The target is the large ribosomal subunit protein eL18: MSSKTNPRLNDLIAELKSTSRETDADVWQDIADRLEKPRRTHAEVNLGRIERYAREEETVVVPGKVLGSGALQKNVTVAAVDFSSSAETKIDQVGETVPLEHVLEENPDGANVRVIR

The starting binder is an antibody Fv: VH: EVQLVESGGGLVQPGRSLRLSCTASGFTFRNAWMSWVRQAPGKGLEWVAEIRNKANNYHTEYAESVKGRFTISRDDSKSIVYLQMNSLRTEDTALYYCTRGRISGGSRSSHYFNAMKVWGKGTTVTVSS VL: DIQMTQSPSSVSASVGDRVTITCRASQSIRFYFNWYQQKPGKAPKLLIYAASFLRSGVPSRFSGSGSGTDFTLTISSLQPEDFASYFCQQEYSTPFTFGGGTKVEME

The two are predicted to dock like this:
């Protein structure tokens, strides 16, 4: 798998599936299935959408990339495959960005997770 | 723009005290975990102290080399972190950086990702006779 | 205290070279591990967090790997702006110790 395959992405997909099997949390399998699809179909979510749908102190999971349009005022943890520089900057002002792998380590059962796509 | 600006450094004699300040802007300071890191001339980085946010009861931690002599504190209304340095020694001579790590509303986990995403330019402390 | 043993202390390299820096923790720190870059006269800058995750804006020639006790920073093809000092740090438990640093300098 040449230019379309990222070893990190492949490892993440495998980790999502493994965690889903171990914990019976379907959310991780659903995310893995989305990420297995061609990259053009992965989520691209702006901050305005996160602001609309997230609740304070939730963990927001984006199965794809977070982009920087809009504003975010809520204190949320945002986990994604990738972040634009502007998104990372804006989120870090009010909450935090984390790699999606980190959420699997700290919250493998998927409690208090909101998927936004 | 996210920014940390340190001040209060200077030349002092051993045994004296100095108070550093770090003024923060561009992020929700009251929810941030803040730290001090120092770098002696020509040397590596040494973590000095951490102070967590109100949701974590302003918990503080210190490097062993400064325990009992240094006190980290914060004023959330002014967005300032302080480092009170008492009984200074020549080995405390360093450039002192203010850093910001995690912004969190609170936590139930014993381990946190807390990488130092923002650094100030530092303020120099020289302890010499 | 968790000691971080970083090696080498310096490396002489040319543009285009592959550079590998290692860091070993005195006990398992899982993935609570970061890499920082520091150019002369500047504050450190976070490159990689959670052992392997590039901060946004960091070039893809940088990669991090490892978990537990052994960690590696790789620069796949050194560029002129990469001549700097690199520091690892554990954040598993206080005190959050740094490695001794690696100076990457022009051959």
């Amino acid at each position: 798998m040449s230019s379309k395959t990222n070893p990190r992405l492949n490892d993440l997909i495998a980790e999502l599936k493994s965690t889903s099997r171990e914990t019976d949390a379907d959310v991780w399998q659903d995310i893995a299935d989305r990420l297995e699809k061609p990259r053009r179909t992965h989520a691209e979510v702006n901050l305005g959408r996160i602001e609309r749908y997230a609740r304070e102190e939730e963990t927001v999971v984006v199965p794809g990339k977070v982009l920087g349009s809009g504003a975010l005022q809520k204190n949320v943890t945002v986990a994604a495959v990738d972040f634009s520089s502007s998104a990372e900057t804006k989120i870090d002002q009010v909450g935090e960005t984390v790699p999606l792998e980190h959420v699997l380590e700290e919250n493998p059962d998927g409690a208090n997770v909101r998927v936004i796509r | 723009e996210v920014q940390l600006v340190e001040s209060g450094g200077g030349l002092v004699q051993p045994g004296r005290s100095l108070r550093l300040s770090c003024t923060a802007s561009g992020f929700t300071f009251r929810n941030a975990w803040m730290s001090w890191v120092r770098q002696a001339p020509g040397k590596g980085l040494e973590w000095v102290a951490e102070i967590r946010n109100k949701a974590n009861n302003y918990h503080t931690e210190y490097a062993e080399s400064v325990k009992g002599r240094f006190t980290i504190s914060r004023d959330d209304s002014k967005s300032i972190v302080y480092l009170q340095m008492n009984s200074l020694r020549t080995e405390d001579t360093a450039l002192y950086y203010c850093t910001r790590g995690r912004i969190s509303g609170g936590s139930r986990s014993s381990h946190y990702f807390n990488a130092m995403k923002v650094w100030g330019k530092g303020t120099t402390v020289t302890v010499s006779s | 205290d968790i000691q971080m043993t970083q090696s080498p202390s310096s490396v002489s390299a040319s543009v285009g070279d592959r550079v590998t820096i290692t860091c070993r923790a005195s006990q398992s720190i899982r993935f609570y591990f970061n890499w920082y870059q520091q150019k002369p006269g500047k504050a450190p800058k976070l490159l990689i967090y959670a052992a392997s995750f590039l901060r946004s804006g960091v070039p893809s020639r940088f990669s991090g790997s490892g978990s537990g006790t052994d960690f590696t920073l790789t620069i796949s093809s050194l560029q002129p702006e990469d001549f700097a000092s690199y520091f690892c740090q554990q954040e598993y438990s206080t005190p959050f110790t740094f490695g001794g640093g690696t100076k990457v300098e022009m051959e």

Residues are numbered sequentially along each chain. The site is an acidic surface: target Asp92, Glu96 and Glu105 pair with basic antibody side chains, while target Gln93, Pro99 and His102 meet aromatic rings. All structures and binding effects here are computed, not measured. Each variant is built on, and compared with, the best design so far, called the template.

With phenylalanine in place of heavy-chain Ile103 and aspartate in place of heavy-chain Ser104, predicted binding is about the same. Isoleucine touches target Gly95, whereas phenylalanine spreads from Asp92 to Gly95 and bonds through its backbone to Glu96. The aspartate, like the serine, only grazes target Asn75. The wider contact brings no evident benefit, and the template stays.

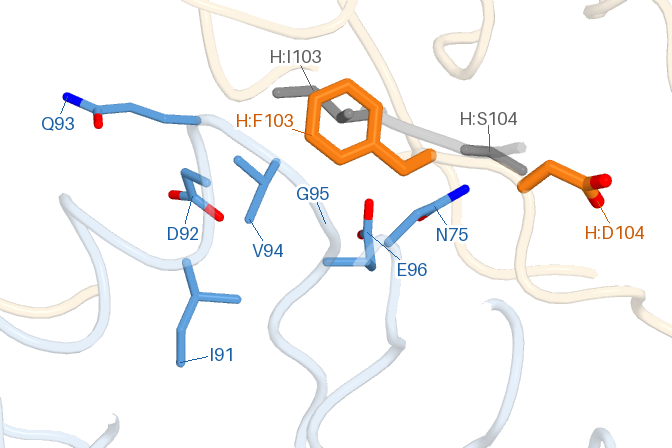
Phenylalanine at heavy-chain 103 and aspartate at 104 near target Asn75 and Ile91 through Glu96, with old side chains gray, new ones orange and target residues blue. Dashes in these pictures mark polar contacts in a single prediction; the description keeps to bonds found in a majority of the models.

Next come prolines in place of heavy-chain Ser109 and Tyr112: modelled binding improves greatly. Pro109 rests against target Glu106, which serine only brushed, while position 112 remains peripheral. The backbones of heavy-chain Ile103 and Gly105 gain hydrogen bonds to target Asn75. Proline restricts backbone motion, so the pair may hold this loop, CDR-H3, in a suitable shape. This variant becomes the template.

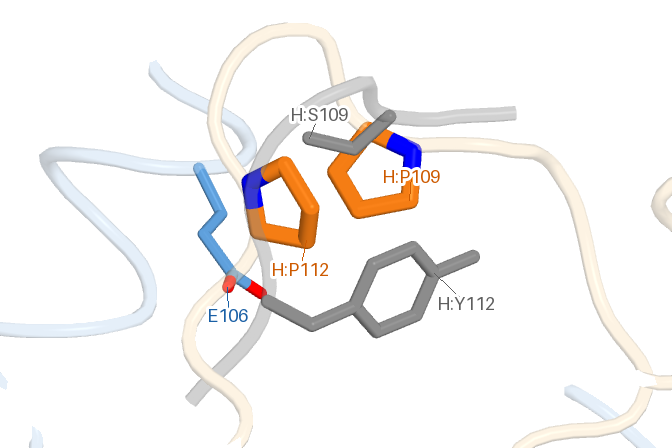
Prolines at heavy-chain 109 and 112, with target Glu106.

For valine in place of heavy-chain Ser110 and methionine in place of light-chain Tyr49, the prediction is a gain of affinity. Neither residue at 110 has a steady partner, and methionine keeps tyrosine's contact with target Pro99 but not His102. Heavy-chain Lys117 gains hydrogen bonds to target Thr97 and light-chain Phe31 reaches target Glu101, although polar links to target Asp92 and Ser85 are lost. The benefit may lie in this wider adjustment. Both mutations join the template.

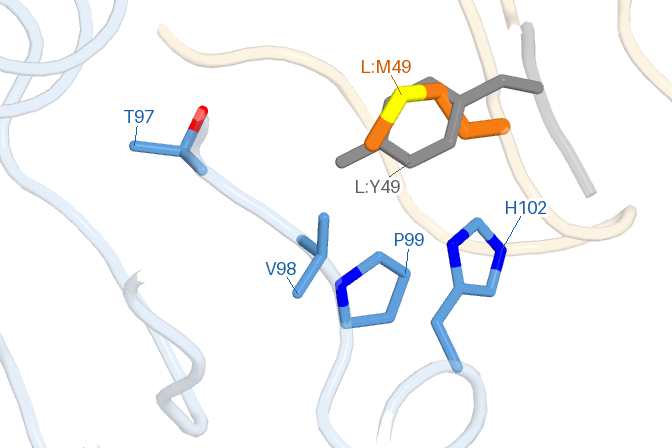
Methionine at light-chain 49, with target Pro99 and His102.

With tyrosine in place of heavy-chain Arg100 and histidine in place of heavy-chain Ile103, binding is expected to be far weaker. Tyrosine preserves the hydrogen bond to the target Asp92 backbone. Histidine still lies along target Gln93 to Gly95, trading the Asn75 bond for bonds to the target backbone. However, heavy-chain Arg102 and Phe113 lose polar links to target Glu106. These losses, or the reduced positive charge, may outweigh the new bonds.

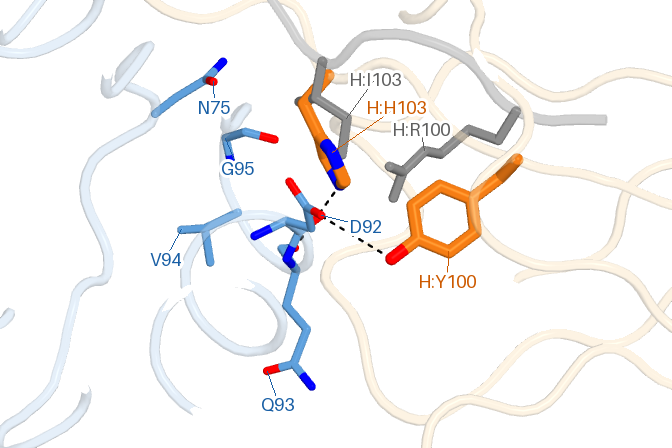
Tyrosine at heavy-chain 100 and histidine at 103, with target Asn75 and Asp92 through Gly95.

Consider asparagine in place of light-chain Phe31 and histidine in place of light-chain Ser56: computed binding worsens. The phenyl ring covers target Glu101, His102 and Glu105, but asparagine scarcely reaches Glu105. Histidine bonds to the target Phe83 backbone while giving up serine's hydrogen bonds to Glu88. Either loss could be responsible, and neither mutation is kept.

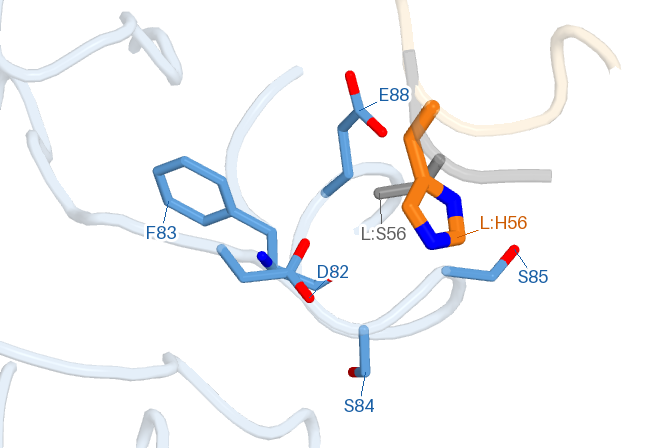
Histidine at light-chain 56, with target Phe83, Ser84, Ser85 and Glu88.

For leucine in place of heavy-chain Phe27 and threonine in place of light-chain Ser52, the prediction is a loss of affinity. Leucine still meets target Gln93, and threonine loses only a glancing contact with target Arg8. Farther away, heavy-chain Arg100 gains salt bridges, displacing heavy-chain Arg102 as the charged partner of target Glu96, and light-chain Tyr32 loses its bond to target Glu105. The local contacts do not explain the decline.

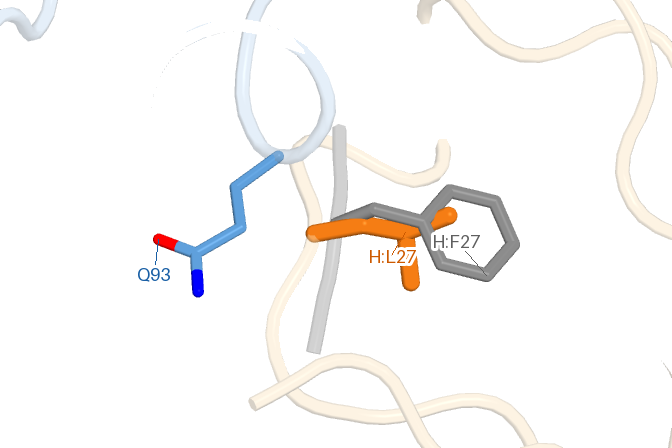
Leucine at heavy-chain 27, with target Gln93.

With tyrosine in place of heavy-chain Ile103 and histidine in place of heavy-chain Lys117, the antibody is predicted to bind far worse. Contacts at 103 shift from target Asn75 and Gln93 toward Glu96. Lysine pairs with target Asp92 and bonds to Thr97, whereas histidine, shorter and mostly uncharged, finds no lasting partner. That loss is a likely contributor, though the mutations cannot be separated.

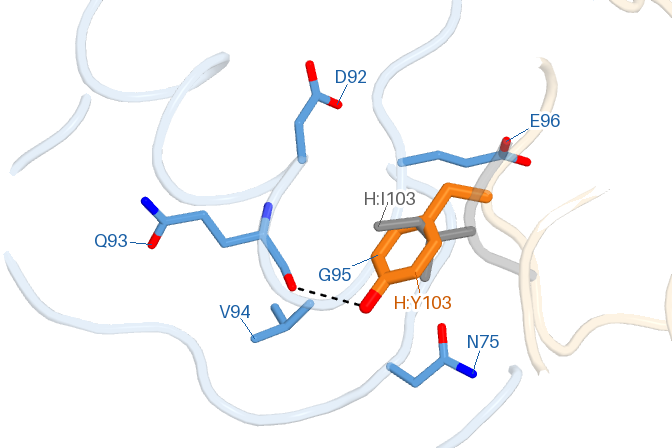
Tyrosine at heavy-chain 103, with target Asn75 and Asp92 through Glu96.

Now take glutamate in place of heavy-chain Arg102 and arginine in place of light-chain Ser56: modelled binding worsens sharply. In the template, Arg102 bridges target Glu96 and Glu106, and Ser56 bonds to target Glu88. The variant cannot be placed reliably on the target, so its contacts are unknown. Repulsion between the new glutamate and the acidic surface is a reasonable guess.

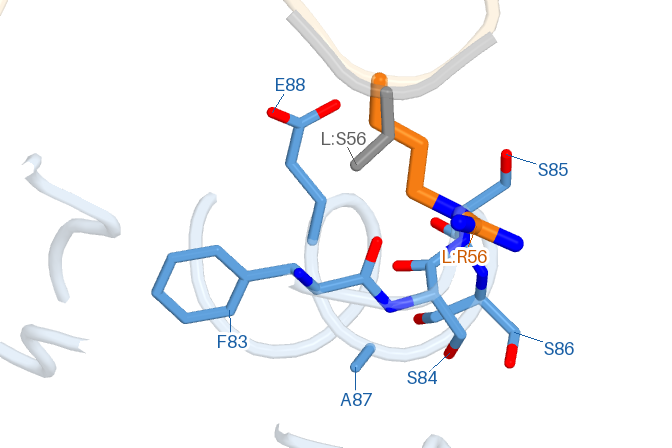
Arginine at light-chain 56, laid onto the template's pose, with target Phe83 through Glu88.

For leucine in place of heavy-chain Ile103 and serine in place of light-chain Arg55, a large loss of affinity is predicted. Leucine retains target Gly95 and bonds through its backbone to Glu96, but releases Asn75, Gln93 and Val94. Serine offers nothing to replace arginine's salt bridges with target Glu88 and Asp92, and heavy-chain Lys117 also loses its bridge to the latter. Poorer packing and poorer charge pairing may both matter.

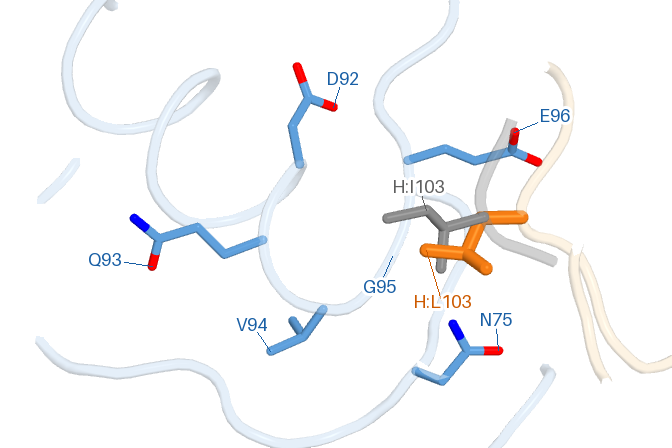
Leucine at heavy-chain 103, with target Asn75 and Asp92 through Glu96.

With tyrosine in place of light-chain Phe53 and threonine in place of light-chain Ser56, weaker binding is expected. Tyrosine stays against target Arg8 and Pro99 but leaves Phe83. Threonine keeps the side-chain hydrogen bond to target Glu88 but not the one from its backbone. Even an added hydroxyl or methyl group may disturb this patch.

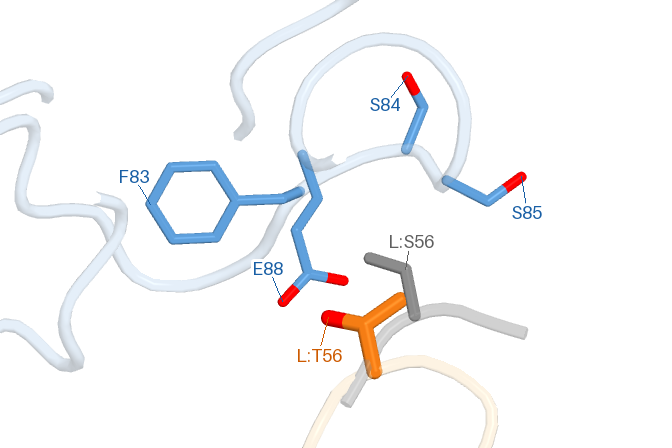
Threonine at light-chain 56, with target Ser85 and Glu88.

Another variant has lysine in place of heavy-chain Arg102 and threonine in place of light-chain Ala50: computed binding falls steeply. Lysine pairs with target Glu96 but not Glu106, suggesting that arginine's broad guanidinium group spans these acids better. Threonine keeps alanine's contact with target His102 and adds a hydrogen bond, although its bulk could also carry a cost.

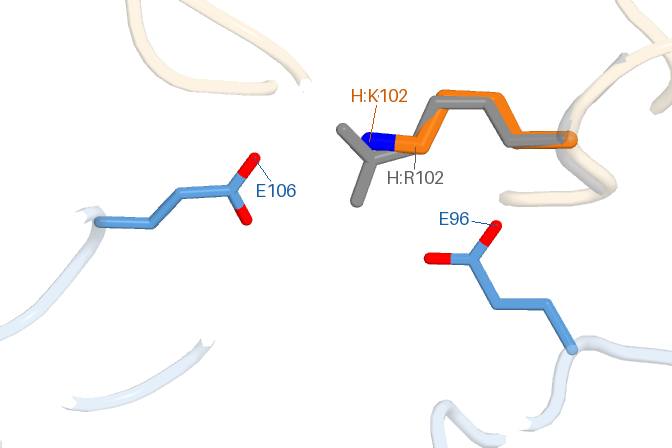
Lysine at heavy-chain 102, with target Glu96 and Glu106.

For serines in place of heavy-chain Gly105 and Val110, the predicted outcome is lower affinity. Ser105 meets target Glu57 and bonds to Asn75 through its side chain, where glycine used its backbone. Position 110 still has no stable contact. Heavy-chain Ile103 loses its hold on target Asn75, Gln93 and Val94, which suggests a less favorable loop shape.

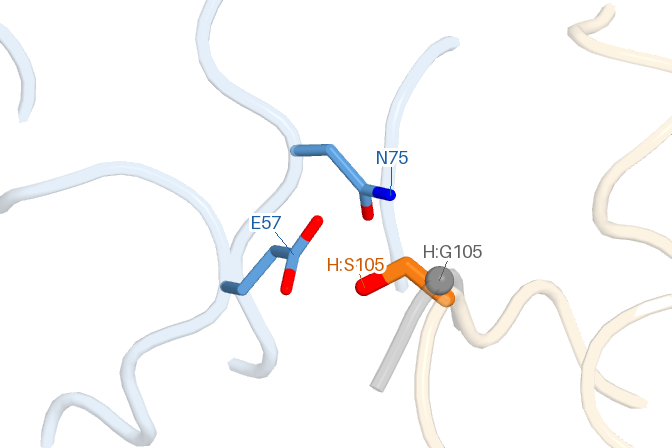
Serine at heavy-chain 105, with target Glu57 and Asn75.

With threonine in place of heavy-chain Ile103 and arginine in place of heavy-chain Ser104, the binder is predicted to bind worse. Threonine keeps target Gly95, loses Gln93 and Val94, and moves its backbone bond from Asn75 to Glu96. Arginine, like serine, only skims the surface and forms no salt bridge. Added positive charge apparently is not enough by itself.

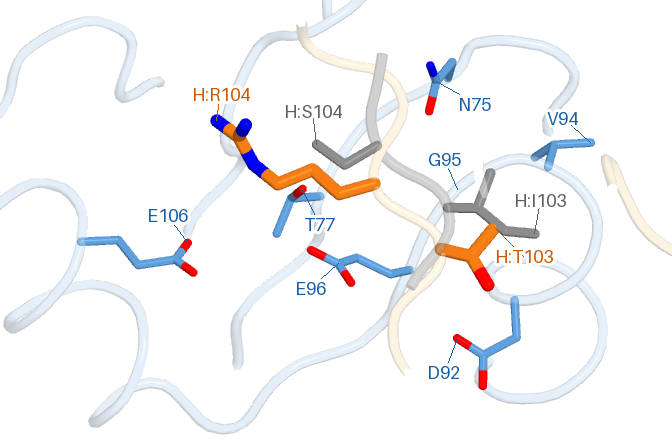
Threonine at heavy-chain 103 and arginine at 104, with target Asn75, Thr77, Gly95, Glu96 and Glu106.

Consider serine in place of heavy-chain Phe113 and methionine in place of light-chain Ser56: modelled binding becomes much weaker. Phenylalanine lies across target His102, Glu105 and Glu106, whereas serine merely brushes Glu96. Methionine extends its packing to target Phe83 and Ser84 but sacrifices the side-chain bond to Glu88. Removing the ring plausibly contributes, as may the lost bridge from heavy-chain Arg102 to target Glu106.

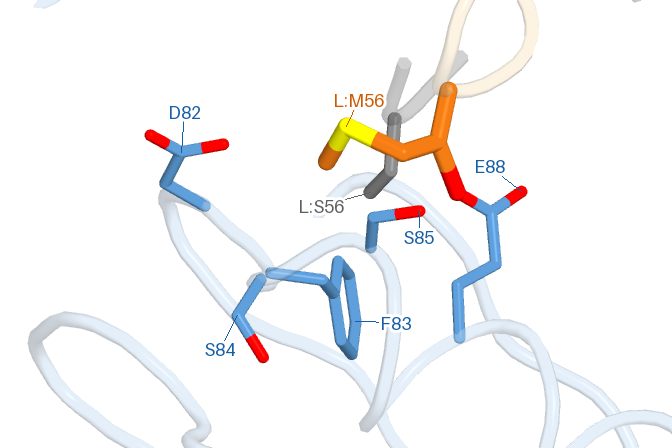
Methionine at light-chain 56, with target Phe83, Ser84, Ser85 and Glu88.

For serine in place of heavy-chain Phe27 and asparagine in place of heavy-chain Pro112, the prediction is a large drop in affinity. Serine hardly reaches target Gln93, where the ring rested, and heavy-chain Thr28 loses its backbone bond there. Asparagine gives up only a faint contact with target Glu106, but removing proline may also loosen the loop.

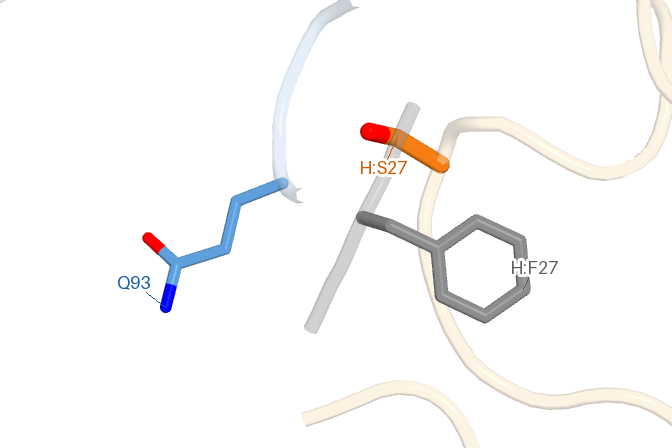
Serine at heavy-chain 27, with target Gln93.

With phenylalanine in place of heavy-chain Ile103 and serine in place of heavy-chain Gly105, predicted binding is about unchanged. Both positions lose their backbone bonds to target Asn75. Phenylalanine shifts from target Gln93 toward Glu96, and serine reaches target Glu57, so gains and losses may cancel. The template stays.

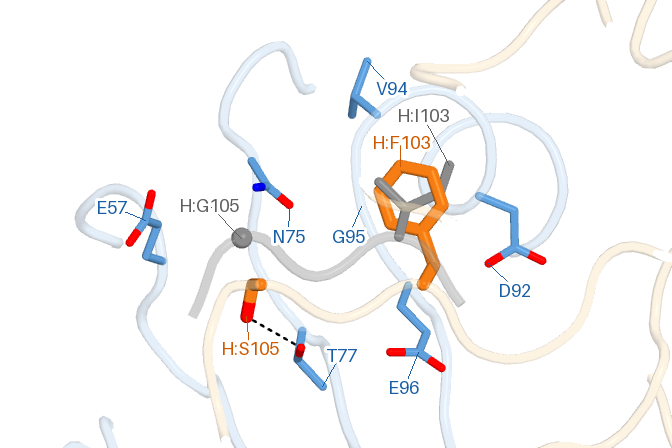
Phenylalanine at heavy-chain 103 and serine at 105, with target Glu57, Asn75 and Val94 through Glu96.

The best design carries heavy-chain Pro109, Val110 and Pro112 with light-chain Met49. Its interface is confidently modelled, and it is predicted to bind far better than the start.

Its sequence is: VH: EVQLVESGGGLVQPGRSLRLSCTASGFTFRNAWMSWVRQAPGKGLEWVAEIRNKANNYHTEYAESVKGRFTISRDDSKSIVYLQMNSLRTEDTALYYCTRGRISGGSRPVHPFNAMKVWGKGTTVTVSS VL: DIQMTQSPSSVSASVGDRVTITCRASQSIRFYFNWYQQKPGKAPKLLIMAASFLRSGVPSRFSGSGSGTDFTLTISSLQPEDFASYFCQQEYSTPFTFGGGTKVEME

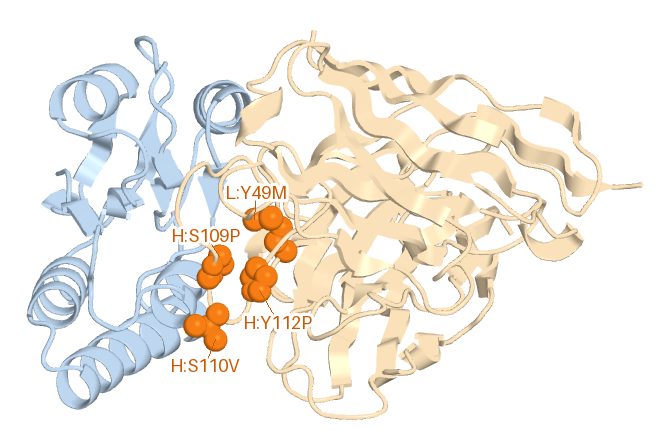
The final complex, with the target pale blue, the binder pale orange and side chains that differ from the start as orange spheres.

Because the mutations come in pairs, each position's preferences are inferred. The predictions favor basic side chains placed directly against the target's acids: heavy-chain Arg102 between target Glu96 and Glu106, heavy-chain Lys117 at target Asp92, and light-chain Arg55 at target Glu88 and Asp92. They favor phenylalanines for packing: heavy-chain 27 on target Gln93, heavy-chain 113 and light-chain 31 over target His102 and Glu105, and light-chain 53 on target Pro99. A small hydrogen-bonding serine suits light-chain 56, and prolines at heavy-chain 109 and 112 appear to shape CDR-H3. Heavy-chain 103 accommodates hydrophobic isoleucine or phenylalanine against target Val94 and Gly95.

The predictions argue against shortening, neutralizing or reversing the paired basic residues, replacing the rings with small polar groups, or enlarging light-chain Ser56. A new local contact is worth having only if the surrounding interface holds together.